Designing a minibinder against the molybdopterin synthase sulfur carrier subunit

The surface this binder covers is a patchwork of aromatic rings and arginines, spread over strands, loops and a short stretch of helix, with a glycine-tipped tail alongside. It belongs to the molybdopterin synthase sulfur carrier subunit from Alphaproteobacteria. The binder is a 68-residue protein with three helices.

Target sequence: MTIMKVSYFSWLRLKTGTAAEEIQLPEDCRTLSELVTHLTGRHPALGEIADARGAMRFTVNRRYVEGTHVLSATDEVGLFPPVTGG

Starting binder: SYRELQEALPEFYGLVGVATDDEIDRVLDRLHAMYKSGHSYDQIAAETRKAVAVLRARRAAEDAARNQ

Backbone model:
């Protein structure tokens, strides 16, 4: 019933093929880090970036957060690649 | 240095709420292009701080206009 919007900024959208998508937050995903793991299943090309711990940056509802941030099902999530990479 | 870049980026990300997605993409694409063309971490950090200054100035101008 609820929809989470995930936005892929900068060159990250080249890895996913889209600038944004709408998903339902999986019931077993509680944190941003767990969400990134789920998204790597949808977009395998993200795996190279997700494995570089501390390289990816995140926002939730347009506020900067850490990967340990606990998600709500209607959050808007922004994913940002490292400047150094790609 | 890489340390200076690591200090500048969180400040930029703290200002994404006052910019549009297109503006954020332009800045990040520019920084990434600088990296790919061989610019130093210090040059990239300096460019990041310039983007921060622009966003801070925008916020301050909008606040001043509202406060009259």

At the start, the binder's first helix lies against target residues R57, Y64, F80 and V83, and the following loop meets target R62. Helix 2 runs past the target's F9, S10, W11 and R13 to the tail, where helix 3 touches target T84. All structures and changes in binding here come from computation, not experiment.

Each mutant is made from, and compared with, the best design so far, called the reference. Mutations always refer to the binder.

1. Problem: What happens with I24H/I44Y, which puts polar rings in place of isoleucines in helices 2 and 3? Solution: The modelled interaction gets much weaker, and the starting design remains the reference. Binder I24 rests against target F9, while I44 only grazes target V83. The mutant cannot be placed reliably on the target. Losing a greasy partner for F9 may contribute, but the two mutations are not tested separately.

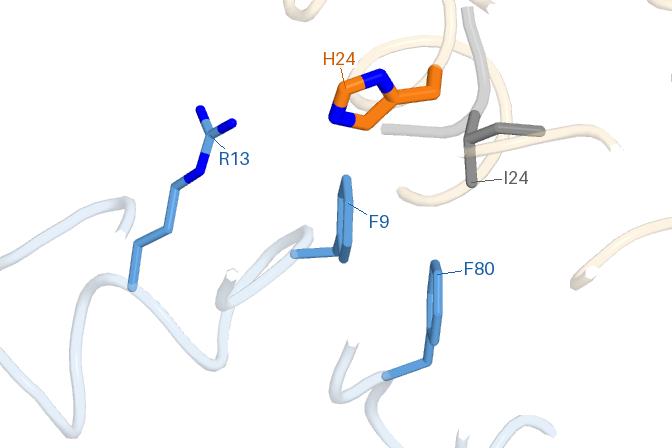
I24H near target F9, R13 and F80, with the old side chain in gray, the new one in orange and target residues in blue. Only one of the repeated predictions is pictured each time, with dashes for its possible hydrogen bonds; the text follows the consensus of the predictions, so the two can differ.

2. Problem: How does D29Y, an acid traded for an aromatic ring in helix 2, fare? Solution: It comes out behind in the prediction. Binder D29 forms a hydrogen bond with target S10 and a salt bridge with target R13, whereas tyrosine merely brushes S10. Binder V16 gains packing against target T59, R62 and F80, apparently too little to repay the lost polar contacts.

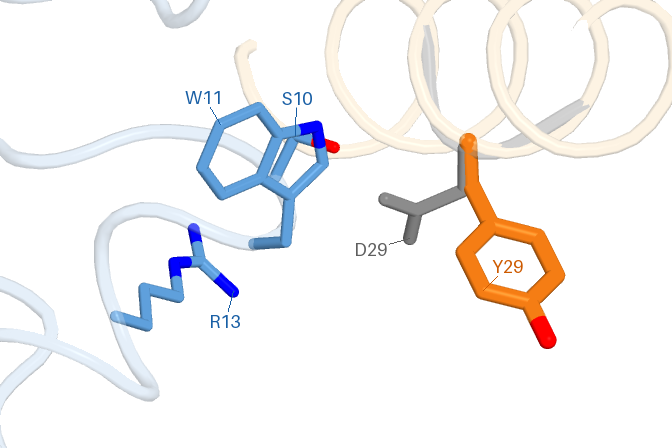
D29Y beside target S10, W11 and R13.

3. Problem: What does I24R, a positive charge in helix 2, do? Solution: Predicted affinity decreases sharply. Isoleucine's contact with target F9 gives way to a complex with no dependable arrangement. Together with the histidine mutant, this suggests that the spot suits a compact, nonpolar side chain, since a charged group is costly to shield from water.

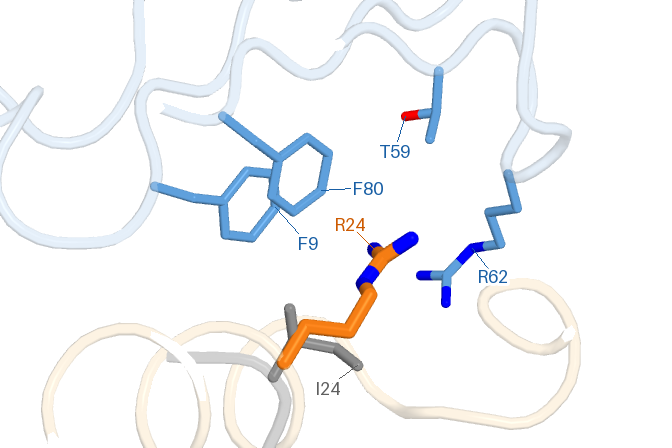
I24R with target F9, T59, R62 and F80.

4. Problem: Does Y41F, which removes a hydroxyl from helix 3, make a difference? Solution: Predicted binding is about the same, so the reference stays. Either ring leans on target T84, which suggests that the hydroxyl adds little to this contact.

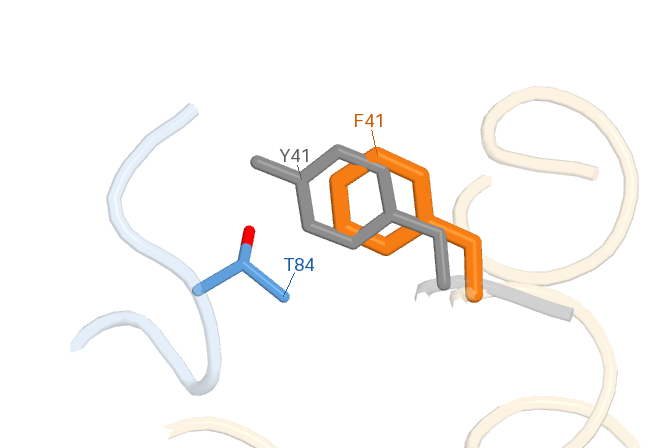
Y41F next to target T84.

5. Problem: What follows from Y13T, a smaller, branched side chain in helix 1? Solution: It is predicted to diminish binding greatly. Binder Y13 nestles against target R57, Y64 and F80, and with threonine no convincing complex emerges. Threonine keeps a hydroxyl, but probably lacks the reach and broad face needed to span this patch.

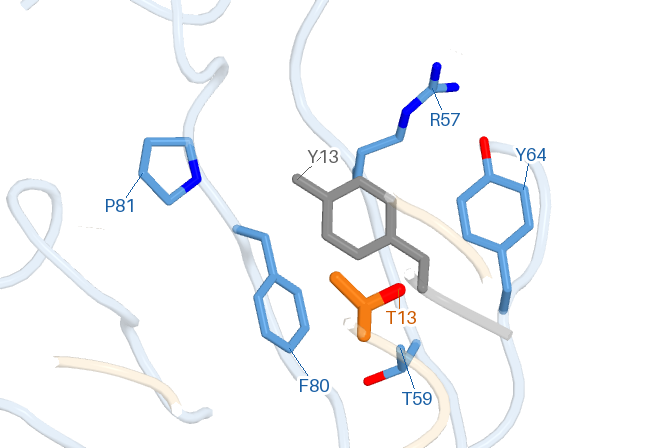
Y13T among target R57, T59, Y64, F80 and P81.

6. Problem: And Y13F/A19E, with phenylalanine in helix 1 and an acid in the loop after it? Solution: This mutant scores far below the reference. Its position on the target is uncertain, so its contacts cannot be read. In the reference, Y13 covers the patch around target Y64, and the backbone of A19 hydrogen-bonds to target R62. The missing hydroxyl, a disturbed loop or both could be responsible.

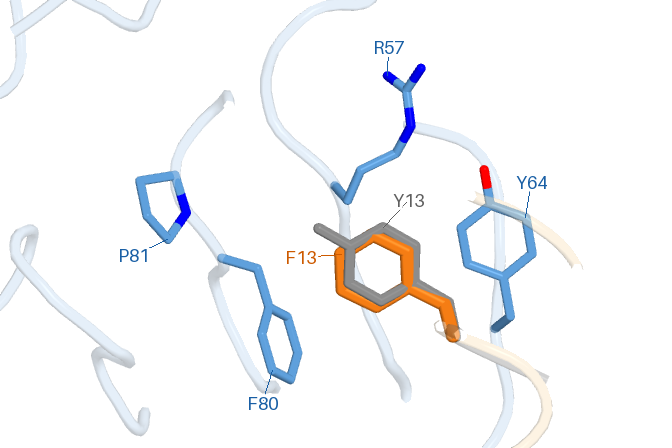
Y13F with target R57, Y64, F80 and P81.

7. Problem: What is the effect of P10I, proline to isoleucine in helix 1? Solution: The modelled interaction gets stronger, and this mutant becomes the reference. Proline hardly reaches target Y64, while isoleucine settles against its ring. Binder V16 also gains packing with target R62, and binder D25 with target F9. The added nonpolar contact is a likely reason, and removing a proline may steady the helix too.

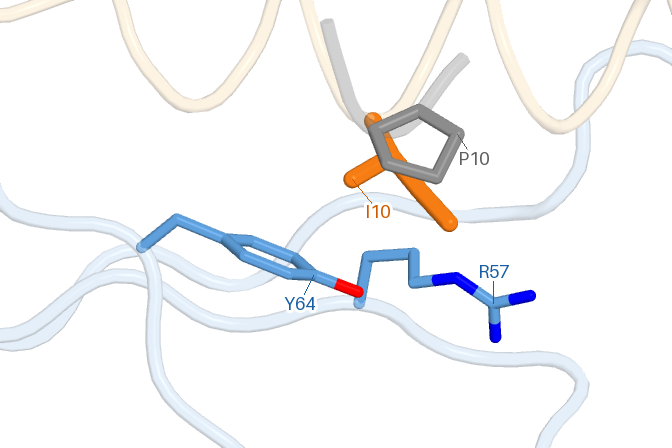
P10I beside target R57 and Y64.

8. Problem: Where does Y13W/H32V land, with a larger ring in helix 1 and a smaller side chain in helix 2? Solution: Predicted affinity decreases. Tryptophan keeps the tyrosine's packing partners. Valine still touches target W11 but cannot make histidine's hydrogen bonds to W11 and the backbone of target G85. Binder I24 gains contact with target F80, yet binder I10, V16 and K36 lose contacts with target Y64, R62 and G86, respectively. Neither mutation can be blamed alone.

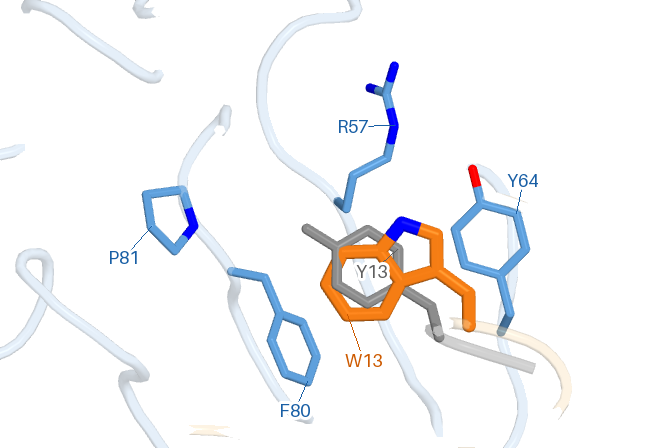
Y13W among target R57, Y64, F80 and P81.

9. Problem: What comes of D25Y/I44W, which adds large aromatics to helices 2 and 3? Solution: The pair falls far behind in the prediction. Binder D25 touches target F9, hydrogen-bonds to the backbone of target S10 and pairs with the charge of target R13, while I44 only skims target V83. The mutant has no trustworthy placement, perhaps because those polar links are gone or because the new bulk does not fit.

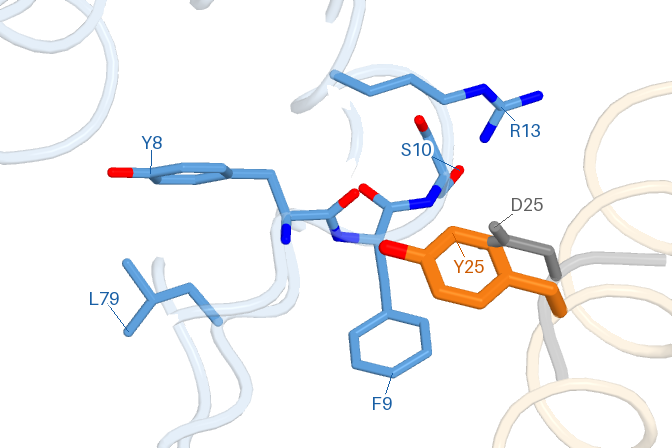
D25Y, laid onto the earlier design's pose, with target Y8, F9, S10, R13 and L79.

10. Problem: Does Y2F, at the beginning of helix 1, shift anything? Solution: It scores about level with the reference and is not kept. Both rings make only glancing contact with target T84. A hydrogen bond from binder K36 to the backbone of target G86 disappears without evident cost.

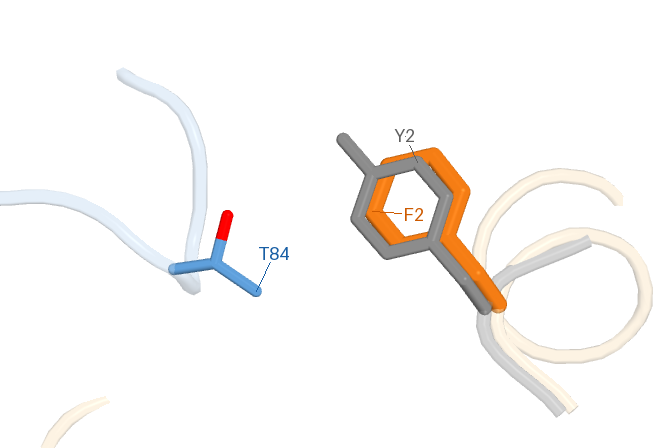
Y2F near target T84.

11. Problem: How does the design respond to D25A, which leaves just a methyl group at this helix 2 position? Solution: The modelled interaction gets far weaker. Alanine gives up the packing on target F9, the hydrogen bond to the S10 backbone and the salt bridge with R13, which it now scarcely reaches. This lone mutation points to an important site, though it cannot tell which lost interaction matters most.

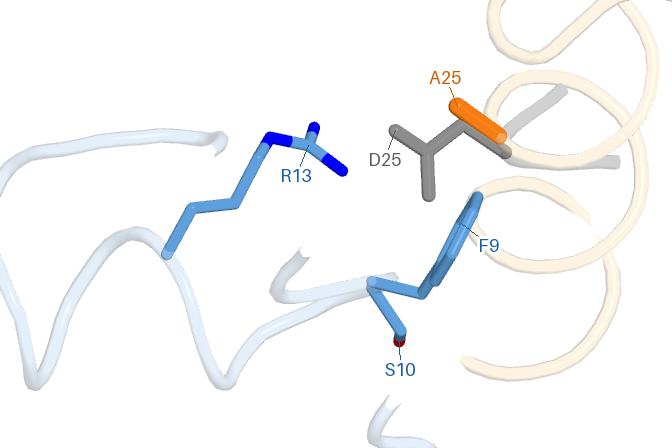
D25A with target F9, S10 and R13.

12. Problem: What about G17E, an acid in the loop between helices 1 and 2? Solution: Predicted affinity is essentially unchanged, and glycine stays. Glutamate lies against target R62, which glycine only grazes, but no salt bridge appears. Placing opposite charges near each other does not guarantee a gain.

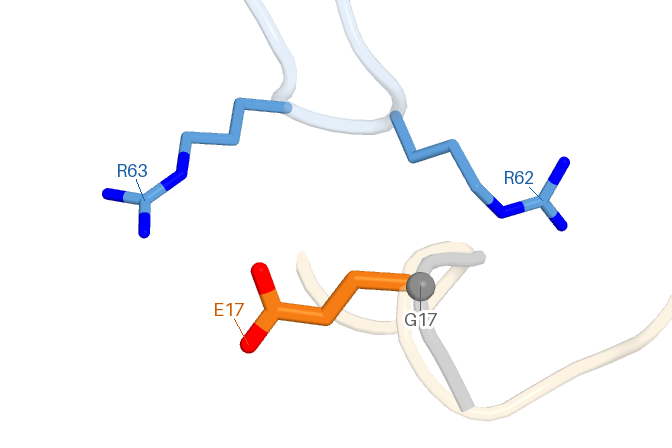
G17E beside target R62 and R63.

13. Problem: How does D21L, an acid swapped for a nonpolar side chain early in helix 2, compare? Solution: It is predicted to diminish binding. Leucine preserves the contact with target F9 but loses the salt bridge to target R62, and binder K36 lets go of target G86. Since that last bond also vanishes harmlessly in Y2F, the salt bridge is the likelier cause.

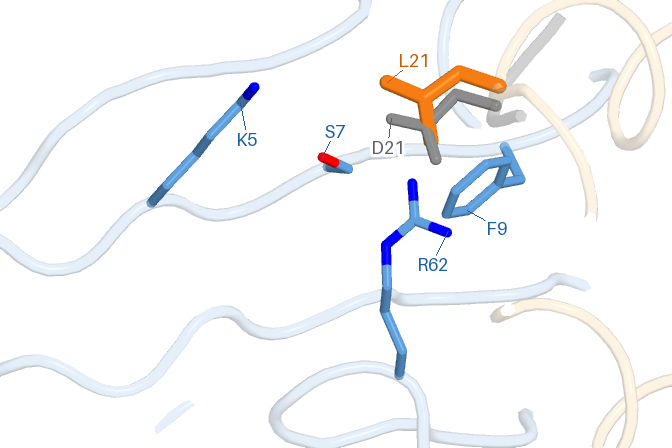
D21L with target K5, S7, F9 and R62.

14. Problem: What does Q6D/G17A do, with an acid in helix 1 and a methyl group in the loop? Solution: It is predicted to boost binding, and both mutations enter the reference. Where glutamine hardly meets target R57, aspartate forms a salt bridge. Alanine, like glycine, just brushes target R62. Hydrogen bonds from binder H32 to target W11 and from binder Y35 to the target T84 backbone are lost. The new charge pair is a plausible explanation, but no mutant separates it from G17A.

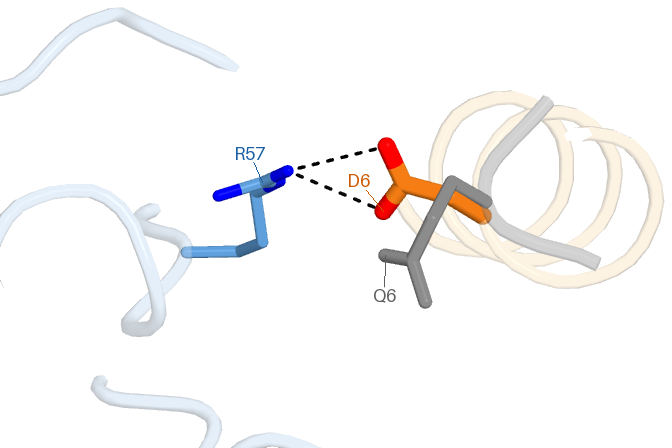
Q6D next to target R57.

15. Problem: Does E7D, a shorter acid in helix 1, matter? Solution: The prediction is close to a tie, so the reference holds. Neither side chain keeps up a contact with the target and the charge is the same, which fits the lack of effect.

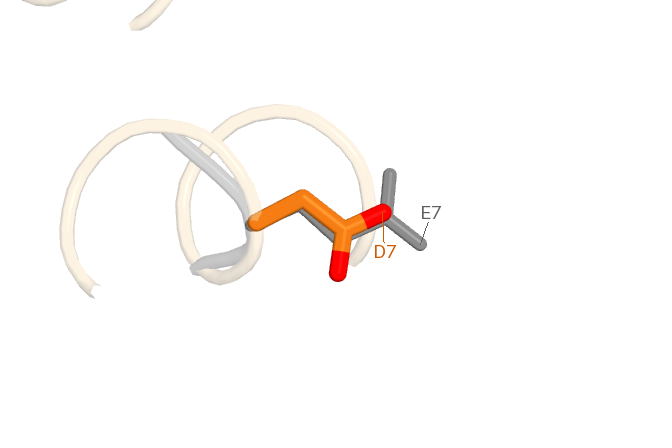
E7D, with no target residue close enough to be drawn.

16. Problem: What results from L28K/H32F, a lysine and a phenylalanine in helix 2? Solution: Predicted affinity decreases steeply. In the reference, binder L28 sits against target S10 and F80, while H32 rests on target W11 and hydrogen-bonds to the G85 backbone. The mutant finds no reliable fit. Burying a charge beside F80 could be costly, as could losing histidine's polar contact, and the effects cannot be disentangled.

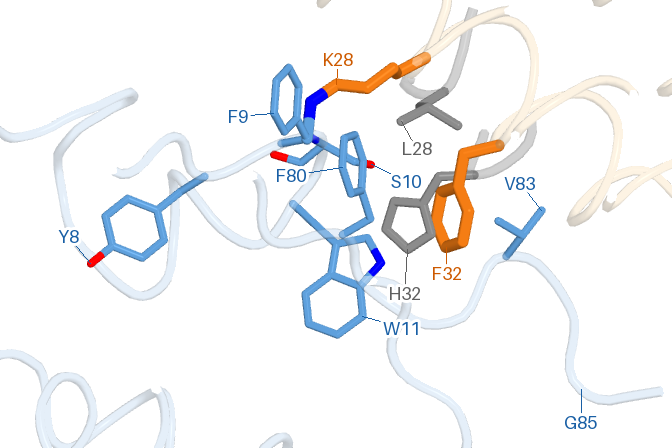
L28K/H32F with target F9, S10, W11, F80, V83 and G85.

17. Problem: What happens with D25N, which turns a helix 2 acid into its neutral amide? Solution: It comes out ahead in the prediction and becomes the reference. Asparagine retains the hydrogen bond to the target S10 backbone. It replaces the salt bridge to target R13 with a hydrogen bond and packing, and no longer leans on target F9. Given the alanine and tyrosine mutants, compact hydrogen bonding seems to matter more here than charge, perhaps because binder D29 already pairs with R13.

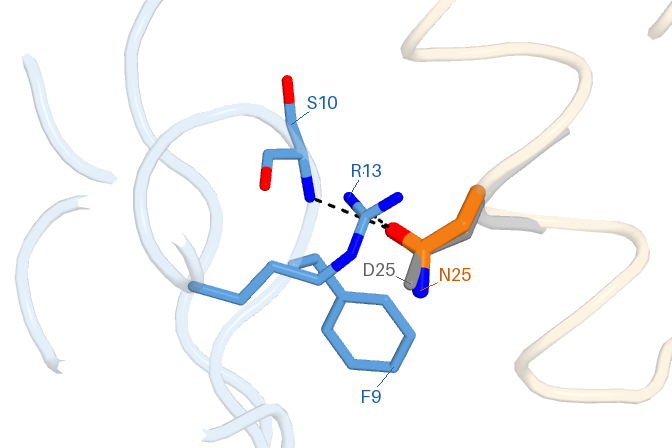
D25N beside target F9, S10 and R13.

The best design overall carries Q6D/P10I/G17A/D25N. It scores far above the starting binder, and its interface is predicted with confidence.

Final binder: SYRELDEALIEFYGLVAVATDDEINRVLDRLHAMYKSGHSYDQIAAETRKAVAVLRARRAAEDAARNQ

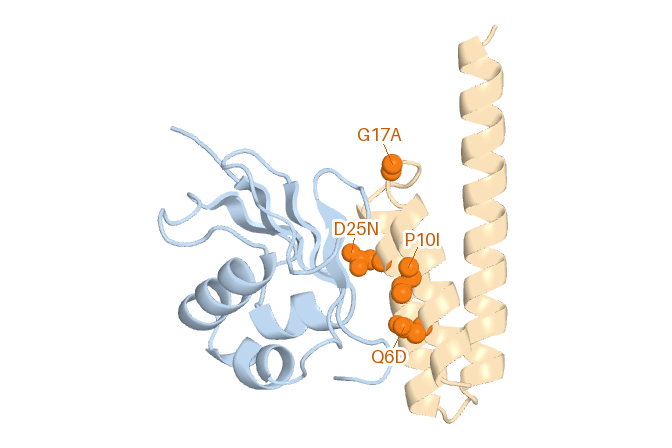
The final complex, with the target in pale blue, the binder in pale orange and side chains that differ from the start as orange spheres.

So what does this target want from a binder? At the center, the predictions favor aromatic and nonpolar side chains against the target's rings: tyrosine at binder position 13 over R57, Y64 and F80, isoleucine at 10 against Y64, isoleucine at 24 against F9, and leucine at 28 against F80. Binder H32 links target W11 to the tail, where binder L9 and L31 cover V83 and binder Y2, Y35 and Y41 meet T84. Phenylalanine serves about as well at 2 and 41.

Around that center, the predictions favor polar partners for the target's arginines. Aspartates at binder positions 6, 21 and 29 pair with R57, R62 and R13, respectively, although the gain at 6 is seen only together with G17A. The loop backbone at 16 and 19 also holds R62. Position 25 suits a short side chain that can hydrogen-bond to the S10 backbone and R13, with asparagine preferred to aspartate.

The changes to avoid are a charge at 24, a much smaller side chain at 13 or 25, and hydrophobic replacements for the acids at 21 and 29. Charges at 19 or 28, other rings at 13, nonpolar substitutes at 32 and bulky rings at 44 also deserve caution, though the evidence against them comes only from paired mutations.